Client: The target is sex-regulated protein janus-A from Obtectomera, or possibly one domain of it. Where does this 73-residue minibinder sit on it?

Target: MIFNRNPLIHYNYQSFNSLFQLKKLHLAPSLQQKHPEKKTTKMSSSGVTLDAIPKVDIDKSGVFKYILINVTDKNKQEESPVTIVRGYAHCNYHSDILDEVEGKLQPLQCEVLGGGRISHDADFKRIKIYGYSQGFGKADHEVTANIIKDAYPNYTITISDEGY

Starting binder: EPSLLEALQADYSEDLEVIRQQDPEAYRQFLAEARAEGERLESMGPEEQRRERARAFREIGKRIRARAAELQQ

Co-folded model of the target and the binder:
Amino acid sequence: MIFNRNPLIHYNYQSFNSLFQLKKLHLAPSLQQKHPEKKTTKMSSSGVTLDAIPKVDIDKSGVFKYILINVTDKNKQEESPVTIVRGYAHCNYHSDILDEVEGKLQPLQCEVLGGGRISHDADFKRIKIYGYSQGFGKADHEVTANIIKDAYPNYTITISDEGY
Amino acid sequence: EPSLLEALQADYSEDLEVIRQQDPEAYRQFLAEARAEGERLESMGPEEQRRERARAFREIGKRIRARAAELQQ
């Protein structure tokens, strides 16, 4: 297996219909068994669950910082972590992204795995993943690309080992 | 790889400059803390060091930003 450090990864383009597909497919079994109104605690702070978190939440266009995050639920001791991608142009620093994400995902635990930048060209369905975070270090951009590919299956995704 | 202090200086440079101008003792304390924490991290294994550096960077950075905001009121 070659886990390519290759800067070019090409995939078929598809209009995003989005992260919402993942919600649909995985929530059916657990949502019906849980107290659905307790999922309203996701909106109020105490009920966010790992299976409800979008794997990718990034700005729809532009160049912005991103972080790769492992999320765990301390109330489910045997849980597997969920790795997510977050990036927003309104966050000037990588730590701003983490602050915002932690606030939204309370009471889940977030561990940053590294950071970088994303160039998202929605008009041409292209995403470039590169760079690093001064404080959090360089994310494994291959991991980020694989996660983004699932959310954006028809995008051209490239990775650069160079640059900031 | 940048030191913890260098990373904080890169990401919080504007806030640190406010603190340097208006509360130079706090500025020196932040720099000393970052330096000491960076040295403490060197004794850890690589995976623990990565996690603890990220935590320290974030916690010190938040305090730098909060102090700068207080001074700019």

Consultant: It covers an acidic helical stretch bearing Asp96, Asp99 and Glu102, a strand bearing Glu111, and loops presenting Tyr93, Gln134, Gly135 and Phe136. All structures and effects of swaps here come from prediction, not measurement. Each mutant is compared with the reference, the best design so far.

Client: What does D11L/A54H do to the starting binder?

Consultant: It ranks worse. Binder Asp11, in helix 1, rests against target Gln134, and Ala54, in helix 3, against target Phe136. Histidine may crowd that ring, but the mutant has no reliable pose, and either swap could be responsible.

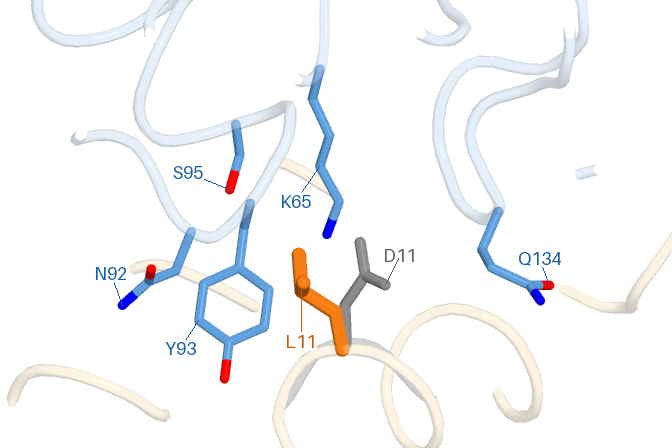
D11L overlaid on the reference pose, with the old side chain gray, the new one orange, and target residues, including Tyr93 and Gln134, blue. In every panel, a dashed line is a polar contact in that particular model; the discussion ignores those that don't recur across predictions.

Client: And R50K/R53E, in helix 3?

Consultant: Predicted affinity decreases. Binder Arg50 forms a salt bridge with target Glu111, while Arg53 hydrogen-bonds to the target backbone at Gln134 and Gly135. The new contacts are uncertain, but a charged glutamate cannot donate such bonds.

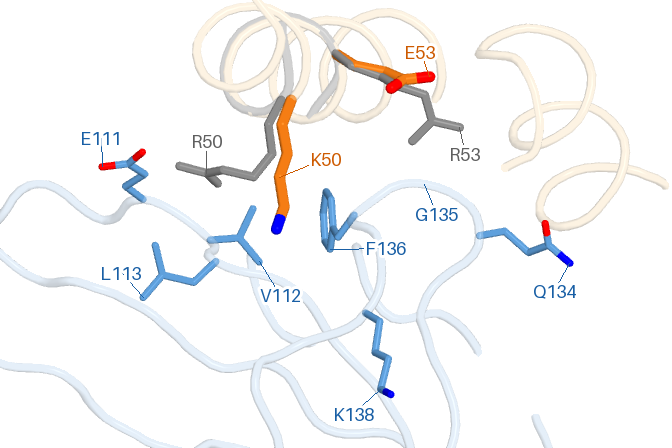
R50K/R53E overlaid on the reference pose near target Glu111, Gln134 and Gly135.

Client: How about A7T/E47Y/R53S/R58W?

Consultant: That comes out behind in the prediction. Binder Ala7 touches target Gln134, and Glu47 has no steady partner. Binder Arg58 lies against target Leu98 and pairs with Asp99 and Glu102. Losing both arginines plausibly hurts, though no swap is isolated and the mutant's placement is unclear.

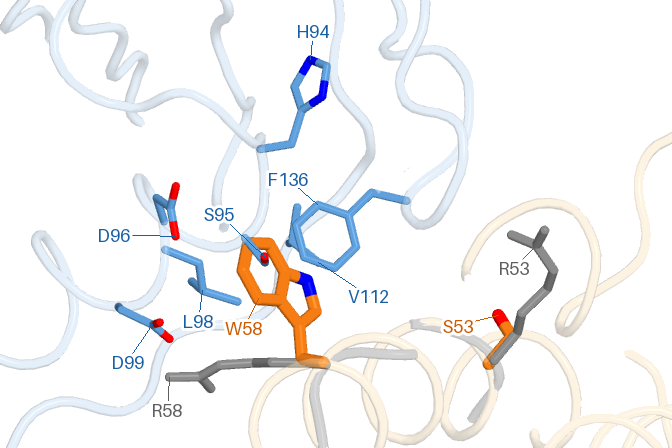
R58W and R53S overlaid on the reference pose near target Leu98, Asp99 and Phe136.

Client: What happens with A7F/A54M?

Consultant: The pair is predicted to weaken binding. These binder alanines sit against target Gln134 and Phe136, respectively. Larger side chains may not fit, though there is no dependable pose to confirm it.

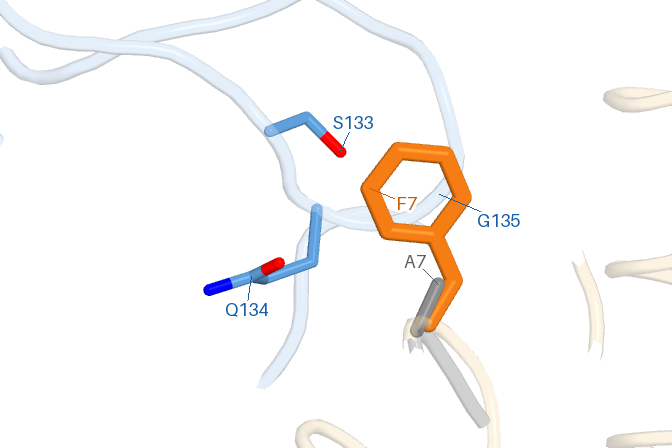
A7F overlaid on the reference pose beside target Ser133, Gln134 and Gly135.

Client: And D11A alone?

Consultant: It ranks about the same, so the reference stays. Alanine still touches target Gln134, which binder Phe57 also reaches as the pose shifts. Aspartate's charge seems dispensable here.

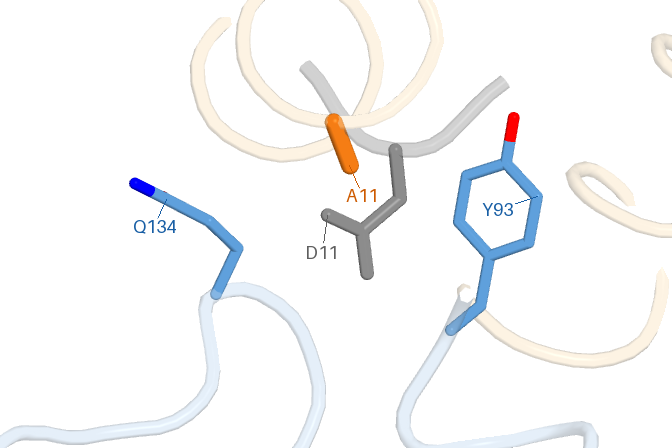
D11A beside target Tyr93 and Gln134.

Client: What about D11N/R51H?

Consultant: This mutant ranks worse. Asparagine removes the charge beside target Gln134, and histidine shortens a helix 3 side chain touching target Glu111. The new contacts are unresolved, but since D11A is tolerated, lost charge at binder position 11 is an unlikely explanation.

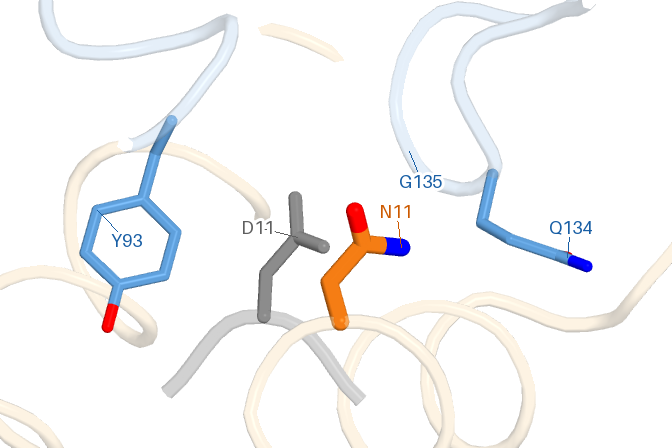
D11N near target Tyr93, Gln134 and Gly135.

Client: How does D11V/R58K fare?

Consultant: It is predicted to destabilize the complex. Lysine stays positive but may span target Asp99 and Glu102 less well than arginine's broad tip. With no trustworthy pose, valine beside target Gln134 remains suspect too.

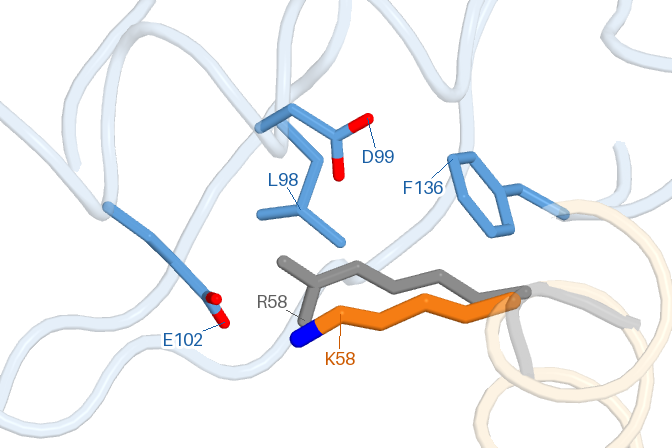
R58K overlaid on the reference pose near target Leu98, Asp99 and Glu102.

Client: And R50M by itself?

Consultant: Predicted affinity decreases. Methionine is long but uncharged, so it cannot keep the salt bridge to target Glu111. That pairing probably matters, although the mutant cannot be placed reliably.

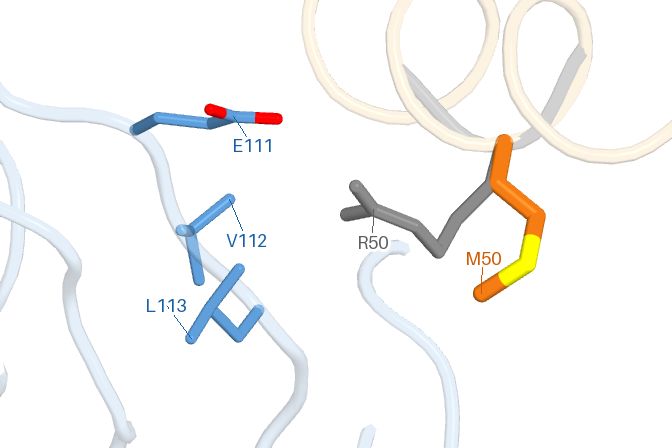
R50M overlaid on the reference pose beside target Glu111, Val112 and Leu113.

Client: What does P2S/A7L do?

Consultant: It comes out behind in the prediction. Binder Pro2, in a loop, grazes target Gln134, which Ala7 also contacts. The new geometry is uncertain. Every mutant enlarging Ala7 has ranked worse, suggesting limited room, but each includes other swaps.

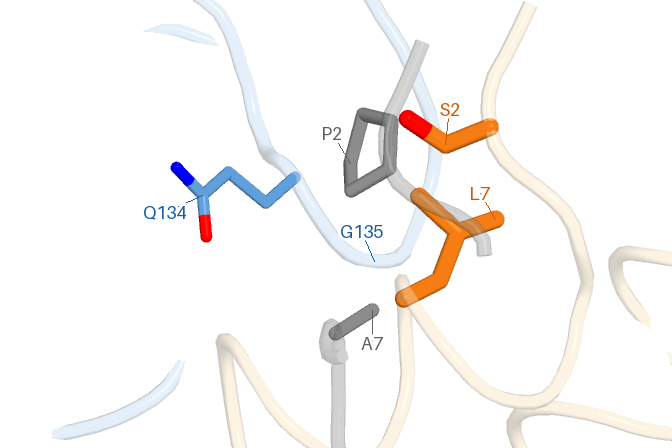
A7L and P2S near target Gln134 and Gly135.

Client: And A10K/R50V/R58E/K62M?

Consultant: Binding is predicted to weaken. Binder Ala10 touches target Gln134, while Arg50, Arg58 and Lys62 supply salt bridges to target Glu111, Asp99 and Glu102. No clear pose emerges, but removing or reversing those charges likely suits this acidic surface poorly.

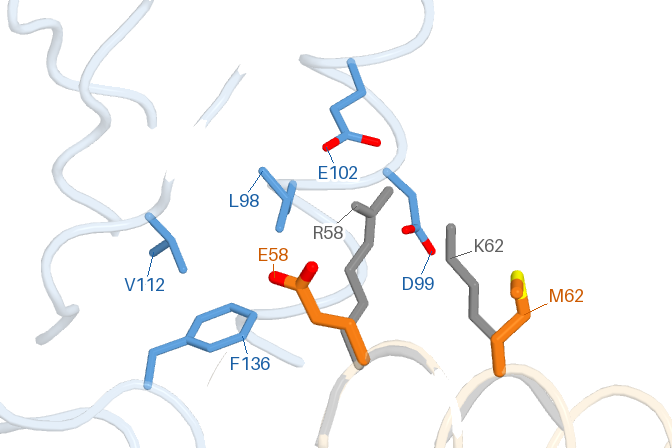
R58E and K62M overlaid on the reference pose near target Asp99 and Glu102.

Client: What about P2D/D11R/F57M/R58N?

Consultant: It ranks worse, leaving the starting design as the reference. Besides changing two neighbours of target Gln134, it removes the binder's ring against target Gly135 and Phe136 and its Arg58 salt bridges. The new arrangement is unresolved, and any of these could contribute.

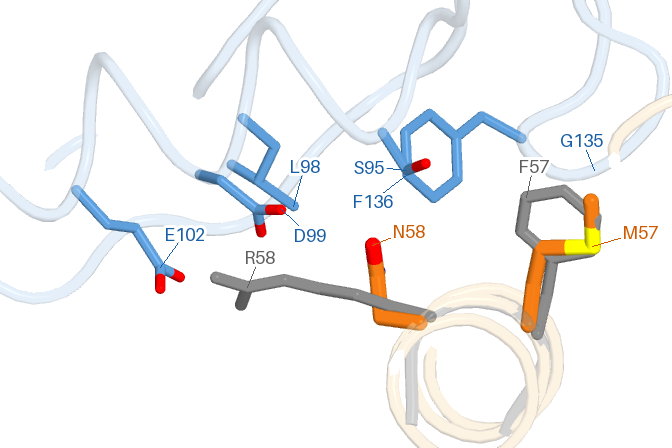
R58N and F57M overlaid on the reference pose near target Asp99, Glu102 and Phe136.

Client: How about D11E?

Consultant: Predicted affinity increases greatly, and this becomes the reference. Aspartate touches only target Gln134. Glutamate keeps that contact and adds a salt bridge to target Lys65, a hydrogen bond to Tyr164 and packing against Tyr93, probably because its extra methylene extends its reach. The pose shifts, with binder Phe57 gaining contact with target Gln134 and binder Ala10 losing it.

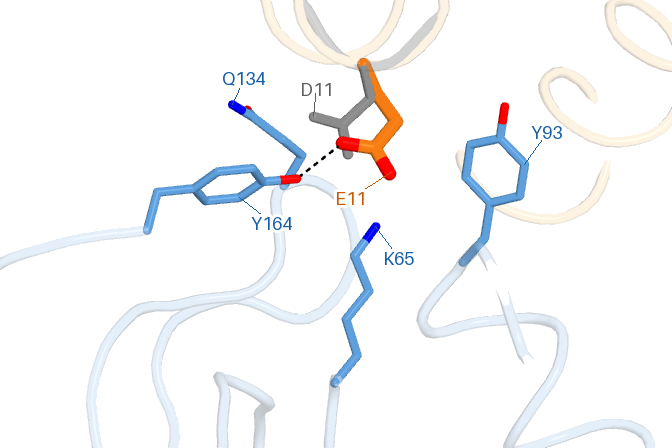
D11E, with the old binder overlaid on the new pose, among target Lys65, Tyr93, Gln134 and Tyr164.

Client: And S3T on that reference?

Consultant: The ranking is essentially unchanged, so the swap is not kept. The pose shifts, but neither side chain at this binder loop position steadily contacts the target.

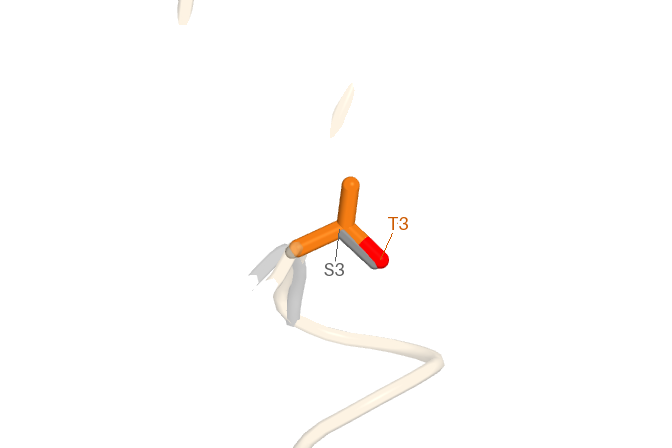
S3T, with the old binder overlaid on the new pose and no target residue close enough to draw.

Client: What does R58E do alone?

Consultant: It comes out far behind in the prediction. In the reference, binder Arg58 lies along target Ser95 and Leu98 and bridges Asp99 and Glu102. The mutant has no credible pose, but glutamate presumably turns that attraction into repulsion.

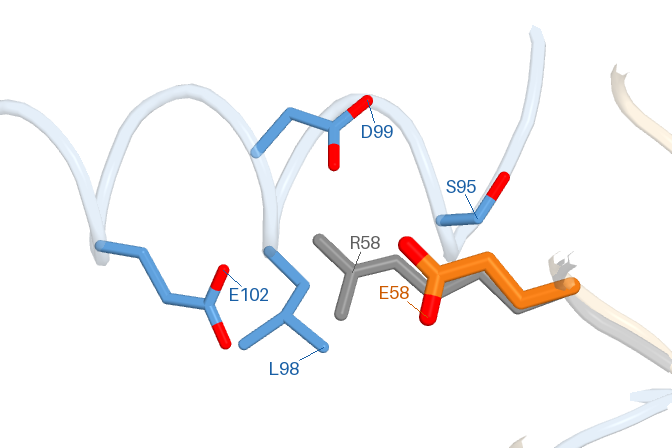
R58E overlaid on the reference pose near target Ser95, Leu98, Asp99 and Glu102.

Client: And E11D/Q49R/F57Y/K62R?

Consultant: That ranks better and becomes the reference. Binder position 11, aspartate again, keeps only target Gln134. In helix 3, Arg49, like the glutamine before it, has no steady partner; Tyr57 retains target Gly135 but loses Gln134; and Arg62 preserves the salt bridge to target Asp99. As the pose shifts, binder Ala10 regains target Gln134 and binder Arg58 reaches target Phe136. Added positive charge may help, but the contacts do not readily explain the gain, and no single swap can take credit.

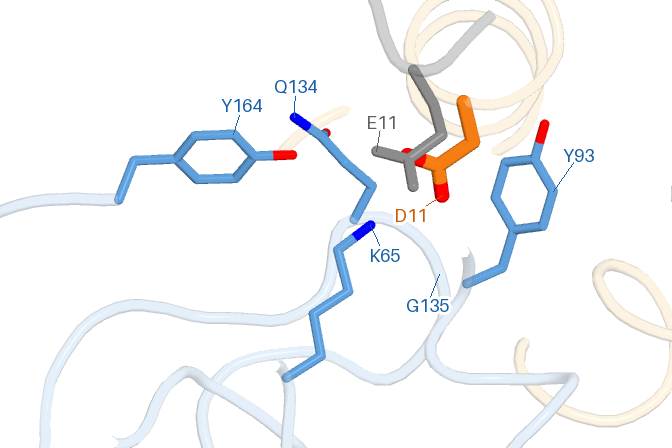
E11D among target Lys65, Tyr93, Gln134 and Tyr164.

Client: What about E1Q/L8F?

Consultant: The pair is predicted to strengthen binding, and both swaps are kept. Neither original residue steadily contacts the target. Binder Gln1 now brushes target Gly137, while Phe8, in helix 1, still has no steady partner. The shifted pose brings binder Arg50 against target Leu113. The benefit may be indirect, and neither swap is isolated.

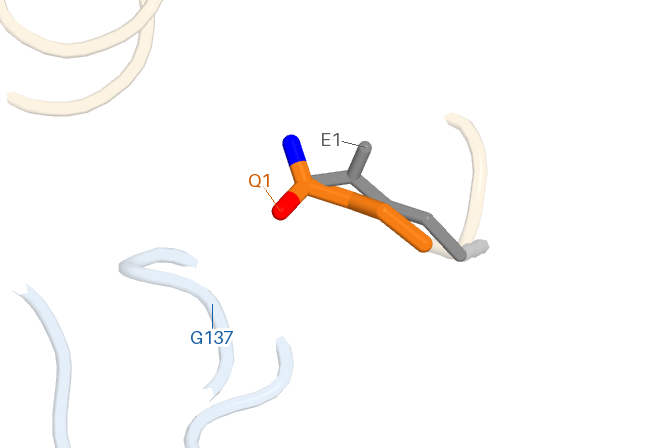
E1Q near target Gly137.

Client: Which design is best overall?

Consultant: That last mutant, which ranks far better than the start. It carries E1Q/L8F/Q49R/F57Y/K62R, with position 11 back to aspartate.

Final binder: QPSLLEAFQADYSEDLEVIRQQDPEAYRQFLAEARAEGERLESMGPEERRRERARAYREIGRRIRARAAELQQ

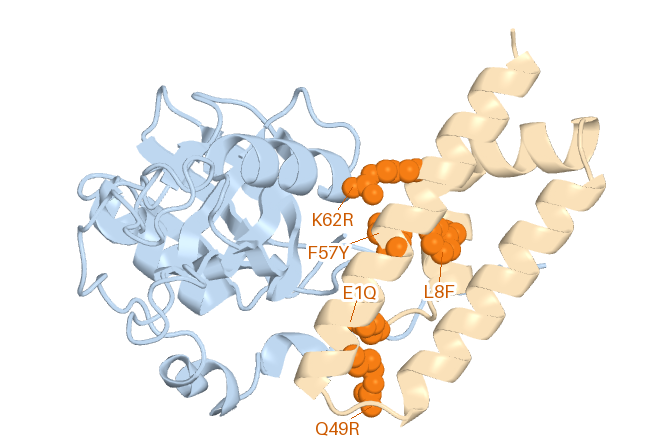
The final complex, with the target pale blue, the binder pale orange and side chains differing from the start as orange spheres.

Client: So what does this target want from a binder?

Consultant: The predictions favor an arginine-rich helix facing its acidic residues. Binder Arg50 and Arg51 pair with target Glu111, Arg58 with target Asp99 and Glu102, Arg62 with target Asp99, and Arg65 with target Asp96. Single swaps support Arg50 and Arg58 most directly.

At the target's Gln134 to Phe136 loop, they favor binder Arg53 for backbone hydrogen bonds, an aromatic ring at 57, and small residues at 7, 10 and 54, though that evidence comes from combined swaps. Binder position 11 suits an acid: glutamate gives a large predicted gain alone, yet aspartate also hydrogen-bonds to target Tyr164 in the final model. Avoid neutralizing or reversing the binder's interface arginines, and be wary of adding bulk where its alanines meet the loop.